Editing a minibinder for glycine cleavage system H protein

The binder covers a patch of strands and loops on a bacterial glycine cleavage system H protein, where acidic side chains lie beside aromatic and other nonpolar ones. All structures and binding effects here are computed, and only experiments could confirm them.

Target sequence: MRYGNADIPEDLSYTKNHLWVAIRDGVCTLGWTDYIQSNAGDVNYVELPEKGTMVDLDEDFGSIETSKWVDRLYSPVKGEVIGVNGKVISQPDLINKAPFDEGWFVRIKPNSETDSQNLMSATEYLEYLKACEEGN

Starting binder, 73 residues: QELEALREEFRRLHRRIRRSMSREERRLFRRLMREAMGPKAPSRYDYANYSPEELREIMQQYLEVEKEVKAQQ

The two are predicted to dock like this:
């Protein structure tokens, strides 16, 4: 589905901080949505954790810098970082060019506990974006 | 010109502070920034829309909170 020119893949989950979450074989892959990258301008720098880093819910795991702003990346899951995308560190504009493909950030293996409290469906994320722009 | 130089200074400060901090220090830094700035503590620093005065205030707060984090180490 789409919100304006922003693509919202229906098979992903989303956070209020504009991360997409792909869940596959119990592993969560995280990245920036098409909406946020299109509003942020050119991504120039990304700082990501090392593989093996433990993260808690809502923990700052990284930072991203664009022509317009500096943002922090907050984890929607508690677990261990088991993968880090070195390509976006060396070529940050992949986040703009391919936010759902090459533009991913980290892969996190959650603890065995469920934590879907901060995750939205694509439809819920679309409604969230509408609410943010219409009423604030 | 001056505003862009200030934005670059903020980006360098942000990177330096993050690189100098452990996981626990970053947690404390986040907490102290919220306490110092209250409802004005942003999750995103949208410096494209900040005045130079606003950006300097944020950078001053970064430095003050950094000192406090290191003192509590």
């Amino acid at each position: 589905m789409r919100y304006g020119n922003a693509d919202i893949p229906e098979d992903l989950s989303y956070t209020k901080n504009h991360l997409w979450v792909a869940i596959r074989d119990g592993v969560c892959t995280l990245g920036w949505t098409d909406y946020i990258q299109s509003n942020a301008g050119d991504v120039n720098y990304v700082e990501l954790p090392e593989k093996g880093t433990m993260v808690d819910l809502d923990e700052d795991f990284g930072s991203i810098e664009t022509s317009k702003w500096v943002d922090r990346l907050y984890s929607p899951v508690k677990g261990e970082v088991i993968g880090v995308n070195g390509k976006v560190i060396s070529q940050p504009d992949l986040i703009n060019k391919a936010p759902f493909d090459e533009g991913w950030f980290v892969r996190i293996k959650p603890n065995s506990e469920t934590d879907s409290q901060n995750l939205m469906s694509a439809t819920e994320y679309l409604e969230y974006l509408k609410a943010c722009e219409e009423g604030n | 010109q001056e505003l862009e130089a200030l934005r670059e200074e903020f980006r360098r400060l942000h990177r330096r502070i993050r690189r100098s901090m452990s996981r626990e220090e970053r947690r404390l830094f986040r907490r102290l920034m919220r306490e110092a700035m209250g409802p004005k503590a942003p999750s995103r620093y949208d410096y494209a829309n900040y005045s130079p005065e606003e950006l300097r205030e944020i950078m001053q707060q970064y430095l003050e909170v950094e000192k406090e984090v290191k003192a509590q180490q």

The binder meets this patch with its first two helices and a loop. Each mutant is compared with the parent, the best design up to that point.

What does Arg15→His do? The binder's Arg15, in helix 1, lies against target Tyr45 and forms a salt bridge with target Glu65. The mutant is predicted to bind far worse. No reliable placement emerges, probably because histidine, shorter and mostly neutral, cannot replace that bridge.

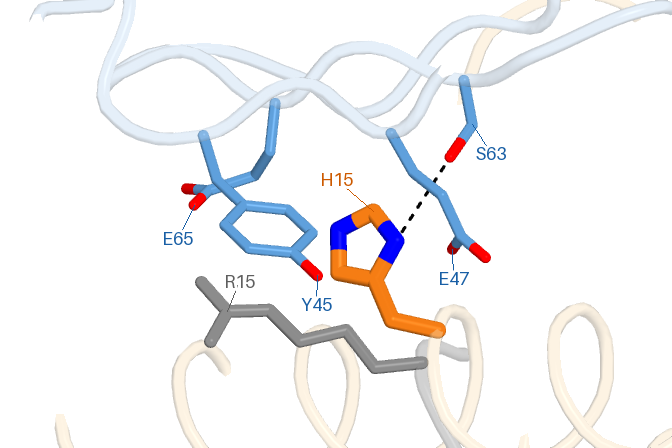
Arg15→His near target Tyr45, Glu47, Ser63 and Glu65, with the old side chain gray, the new one orange and target residues blue. The close-ups each come from a single predicted structure, whose polar contacts are dashed; the discussion ignores those that don't recur across predictions.

How does Arg11→Leu + Asn49→Ser fare? Arg11 in helix 1 rests on target Glu65, while the loop's Asn49 has no lasting contact. The pair is predicted to boost binding and becomes the parent. Leu11 still meets Glu65, and Ser49 stays free. Nonpolar contact may suffice at position 11, but neither edit can be credited alone.

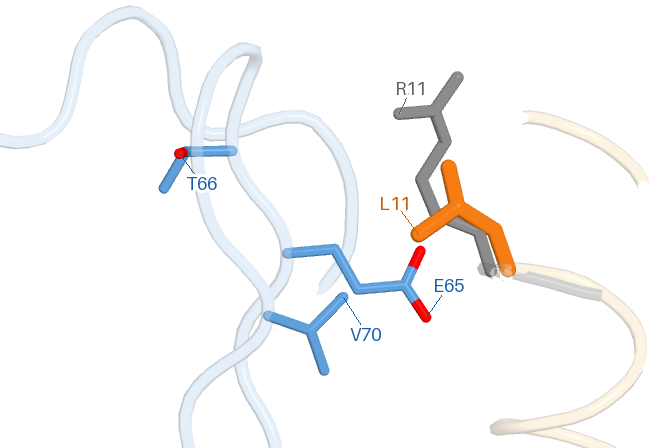
Arg11→Leu beside target Glu65, Thr66 and Val70.

What about Leu11→Phe + Phe29→Ser? Leu11 touches target Glu65, and Phe29 in helix 2 does not engage the target. This mutant scores far below the parent. Phe11 also reaches target Val70, but binder His14 loses its hydrogen bond to target Ser63. Either crowding at position 11 or lost support within the binder could be responsible.

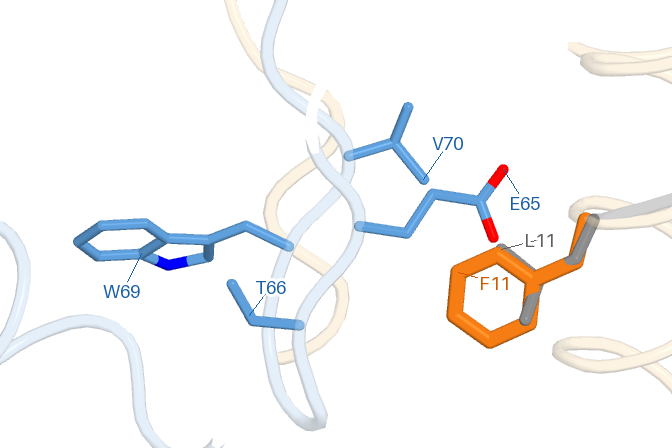
Leu11→Phe with target Glu65, Thr66, Trp69 and Val70.

Does Ser43→Gly + Asp46→Glu matter? In the binder's loop, Ser43 touches target Tyr74 and hydrogen-bonds through its backbone to target Arg72, while Asp46 leans on target Trp69. Predicted binding is about the same, so the parent stays. Gly43 only grazes the target, and Glu46 keeps the Trp69 contact. Both mild changes seem tolerated, at least together.

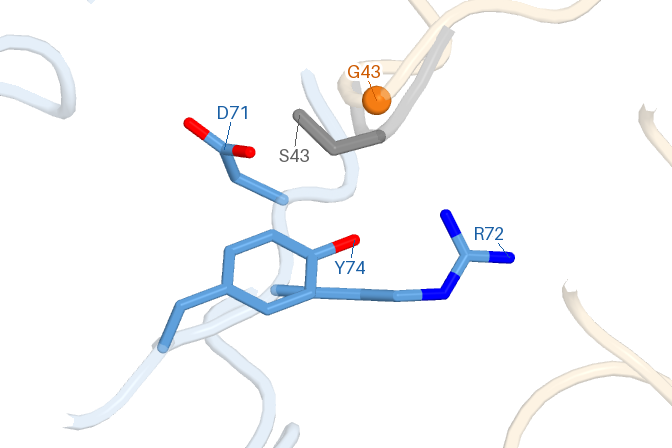
Ser43→Gly near target Asp71, Arg72 and Tyr74.

What comes of Leu11→Trp + Arg23→Tyr? Leu11 meets target Glu65. Arg23 in helix 2 forms salt bridges with target Asp56 and Glu59 and a hydrogen bond to the Met54 backbone. The pair is expected to hurt greatly. The binder moves, putting Trp11 against target Trp69 and Val70, and Tyr23 against target Glu47, Leu48 and Pro49. Added bulk and lost charge are both plausible causes.

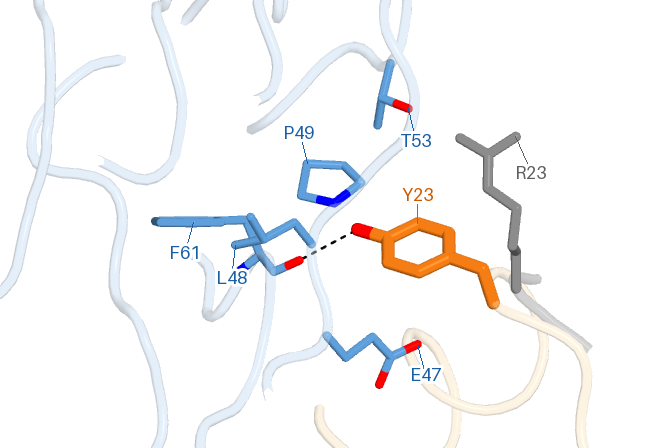
Arg23→Tyr in overlaid binders, with target Glu47, Leu48, Pro49, Thr53 and Phe61.

How does Ser43→Leu compare? The binder's serine sits by target Arg72 and Tyr74. The edit is predicted to diminish binding sharply. Leu43 merely brushes the target, its backbone bond to Arg72 is gone, and the binder settles differently. Since glycine was tolerated in a pair, this spot probably has little room for bulk.

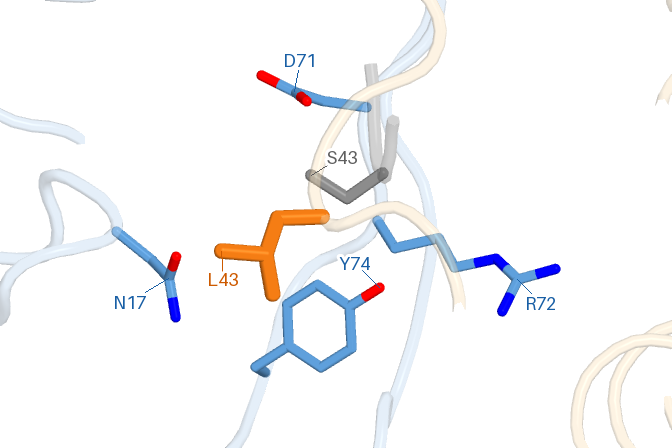
Ser43→Leu among target Asn17, Asp71, Arg72 and Tyr74.

What happens with Arg44→Asn? This loop arginine lies along target Trp69 and forms a salt bridge with target Asp71. The mutant is predicted to bind much worse. Its position on the target becomes uncertain, likely because asparagine offers neither the length to cover the ring nor the charge to pair with the acid.

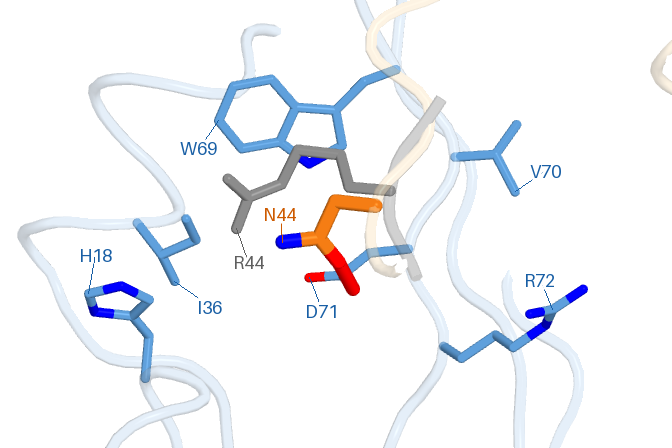
Arg44→Asn with target His18, Ile36, Trp69, Val70, Asp71 and Arg72.

What is the effect of Arg30→Val? Arg30 in helix 2 touches target Tyr74 and holds target Asp58 by a salt bridge and a bond to its backbone. The mutant scores below the parent. Val30 contacts target Asp60 and Tyr74, and binder Arg26 reaches Asp60. Valine's side chain cannot hydrogen-bond, which may be a drawback in such polar surroundings.

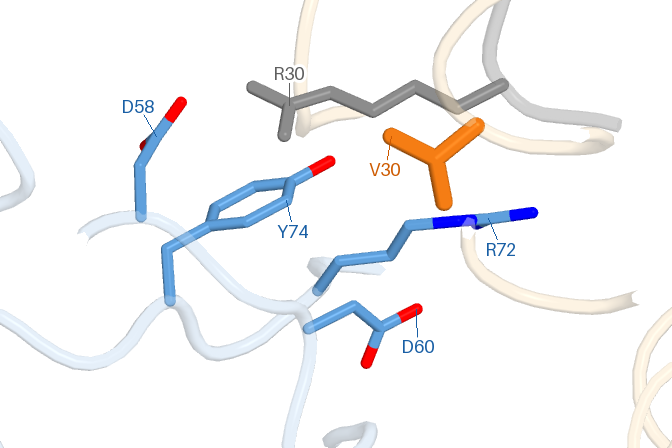
Arg30→Val near target Asp58, Asp60, Arg72 and Tyr74.

Where does Arg23→His + Tyr45→Leu lead? Arg23 pairs with target Asp56 and Glu59, and the binder's Tyr45 shares a backbone hydrogen bond with target Val70. Together the edits are expected to hurt badly. No dependable complex is modelled. Losing the Arg23 charge is again a suspect, though the leucine may contribute.

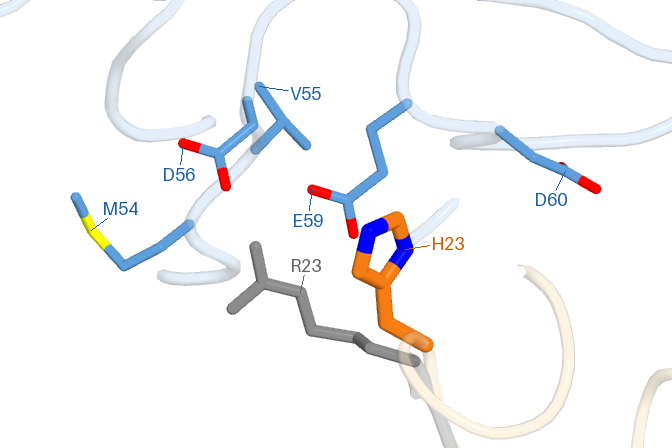
Arg23→His overlaid on the parent, beside target Met54, Val55, Asp56, Glu59 and Asp60.

What follows from Leu11→Lys + Ser43→Tyr? Leu11 rests against target Glu65, and Ser43 against target Arg72 and Tyr74. This mutant is predicted to bind far worse. It finds no convincing placement. A tyrosine too large for position 43 would fit the leucine result there, but the lysine's share is unknown.

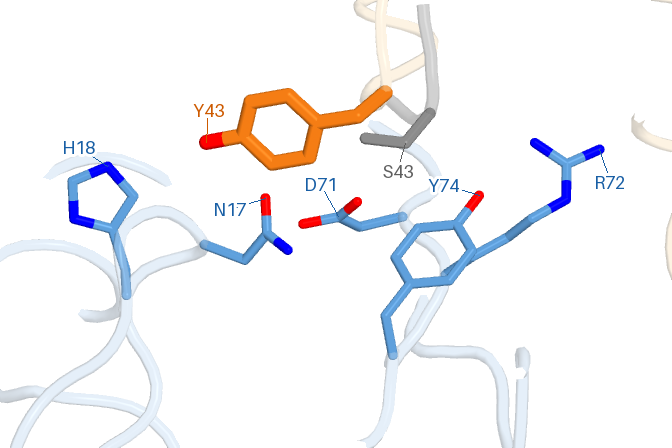
Ser43→Tyr with target Asn17, His18, Asp71, Arg72 and Tyr74.

And Arg18→Val + Ser43→Gly? Arg18 in helix 1 touches target Ser63 and forms salt bridges with target Glu47 and Asp60, while Ser43 bonds to target Arg72. The mutant scores far below the parent. The binding arrangement is left unresolved. Because Gly43 was tolerated earlier, the lost Arg18 bridges are the likelier cause.

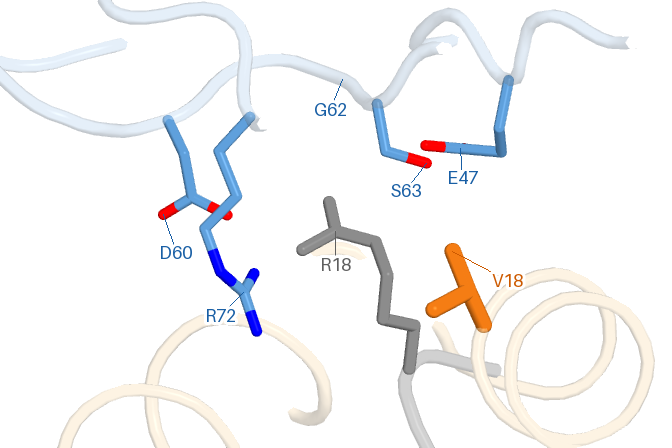
Arg18→Val near target Glu47, Asp60, Gly62, Ser63 and Arg72.

What does Ser43→Pro + Tyr47→Phe bring? Ser43 contacts target Arg72 and Tyr74. The loop's Tyr47 lies against target Lys68, Trp69 and Val70 and hydrogen-bonds to the backbone of Thr66 and Ser67. The pair is predicted to diminish binding. Pro43 keeps the Arg72 bond, but Phe47 loses Thr66, Ser67 and Trp69, and binder Ala48 lets go of Lys68. The missing hydroxyl may loosen the loop, though proline could also matter.

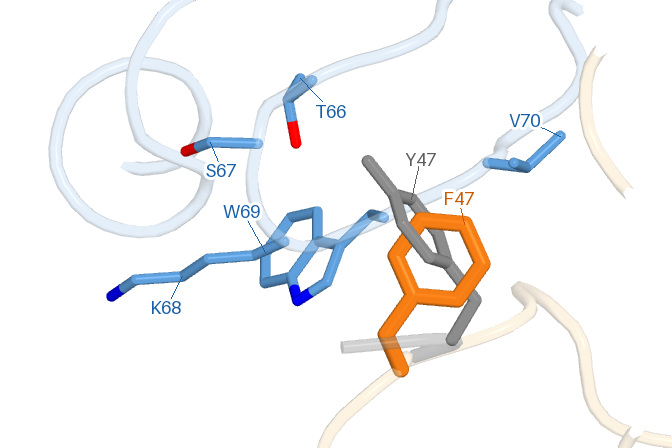
Tyr47→Phe beside target Thr66, Ser67, Lys68, Trp69 and Val70.

What of Ile58→Phe? The binder's Ile58, in helix 3, makes no persistent contact with the target. The edit is expected to help and is carried into the new parent. Phe58 also stays off the target, yet binder Tyr45 now lies against target Val70 and Arg72 and hydrogen-bonds to the latter. The benefit may be indirect, through packing that positions the loop.

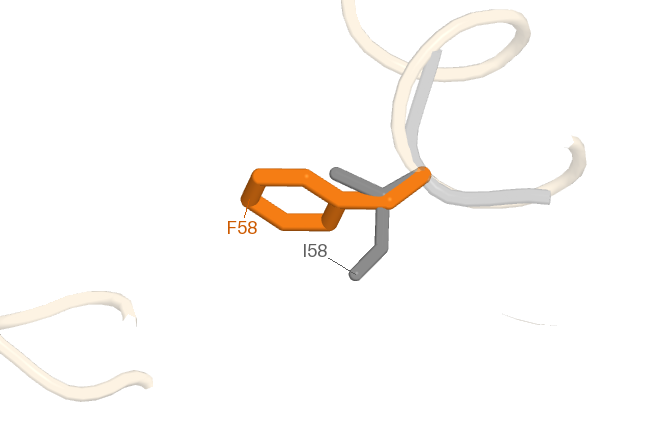
Ile58→Phe, with no target residue near enough to draw.

How does His14→Asp turn out? His14 in helix 1 hydrogen-bonds to target Ser63 and touches target Val70. The mutant is predicted to bind far worse. Asp14 gains a salt bridge with target Arg72 but sits near target Glu65, while binder Arg18 leaves target Asp60 and approaches Arg72. Repulsion between like charges probably outweighs the new bridge.

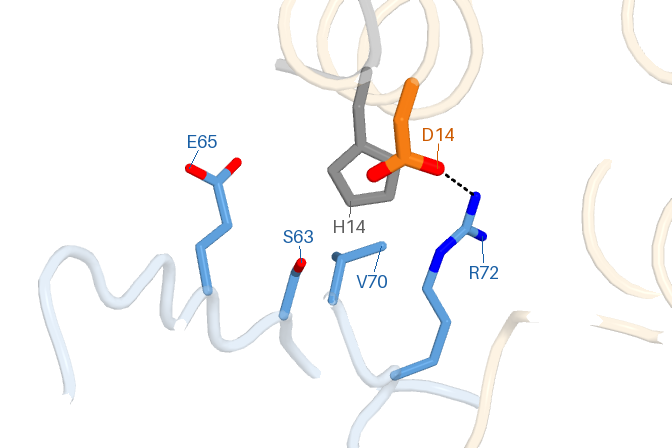
His14→Asp among target Ser63, Glu65, Val70 and Arg72.

What happens with Arg30→Asn? The binder's arginine holds target Asp58 and touches target Tyr74. This edit is predicted to boost binding and joins the parent. Asn30 hydrogen-bonds to target Asp60 and Arg72, and binder Arg26 forms a salt bridge with Asp60. Valine also let Arg26 approach, so the advantage likely lies in an amide that can both donate and accept hydrogen bonds.

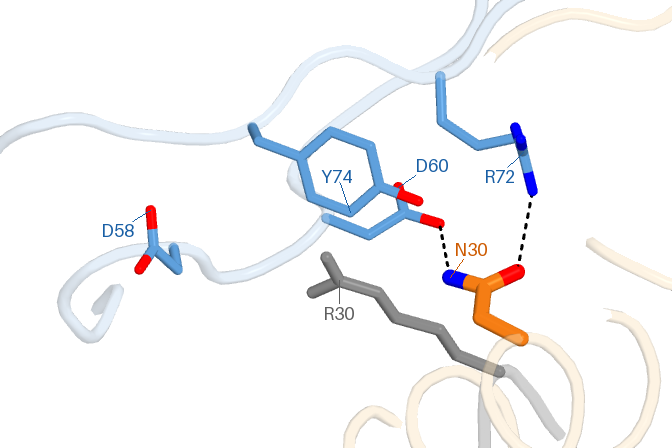
Arg30→Asn with target Asp58, Asp60, Arg72 and Tyr74.

How does Leu11→Val + Arg26→Asp do? Leu11 touches target Glu65, and Arg26 in helix 2 pairs with target Glu59 and Asp60. The mutant scores far below the parent. No trustworthy placement results. An acid facing other acids is a likely cause, although the valine is not tested separately.

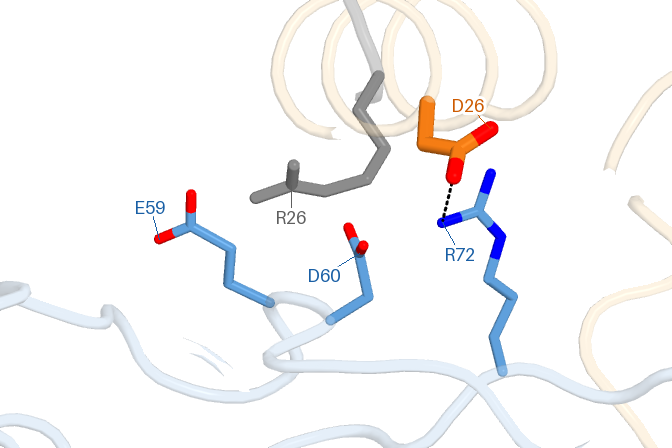
Arg26→Asp near target Glu59, Asp60 and Arg72.

What does Tyr45→Met change? The binder's Tyr45 lies against target Val70 and Arg72, hydrogen-bonding to both. The mutant is predicted to bind worse and is not kept. Met45 retains only the backbone bond to Val70, suggesting that the ring and hydroxyl add useful contact.

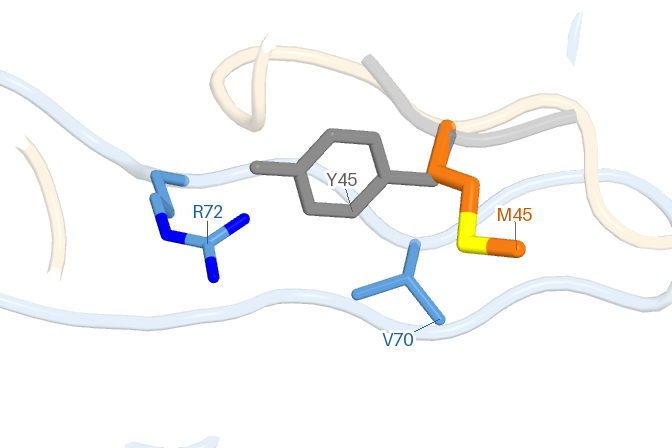
Tyr45→Met beside target Val70 and Arg72.

The best design carries Arg11→Leu + Arg30→Asn + Asn49→Ser + Ile58→Phe. It is predicted to bind far better than the start, with a confidently modelled interface.

Final sequence: QELEALREEFLRLHRRIRRSMSREERRLFNRLMREAMGPKAPSRYDYASYSPEELREFMQQYLEVEKEVKAQQ

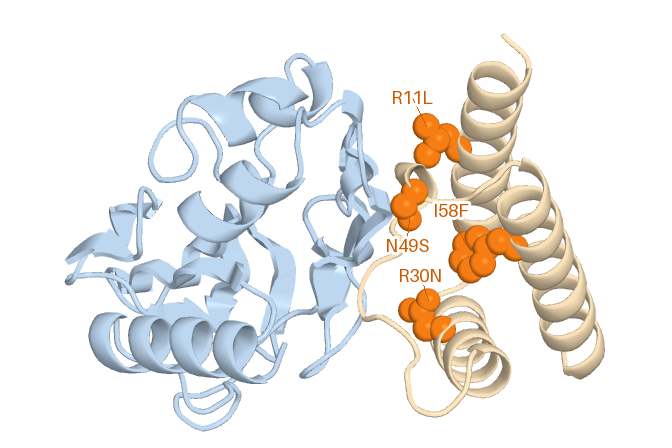
The final complex, with the target pale blue, the binder pale orange and side chains that differ from the start as orange spheres.

For this target, the predictions favor long, positive side chains facing its acids: binder Arg15 at Glu65, Arg18 at Glu47 and Asp60, Arg23 at Asp56 and Glu59, Arg26 at Glu59 and Asp60, and Arg44 at Asp71. Support for Arg18, Arg23 and Arg26 comes from paired edits only. Between oppositely charged target residues, they favor neutral hydrogen-bonding groups, as with binder His14 and Asn30.

In the binder, they also favor a small residue at 43, tyrosines at 45 and 47 along the target's Thr66 to Arg72 stretch, and phenylalanine at 58 away from the interface. Leucine appears to suit position 11, though it is never tested alone. They disfavor bulk at 43, acids at 14 or probably 26, and shortening the arginines at 15 and 44.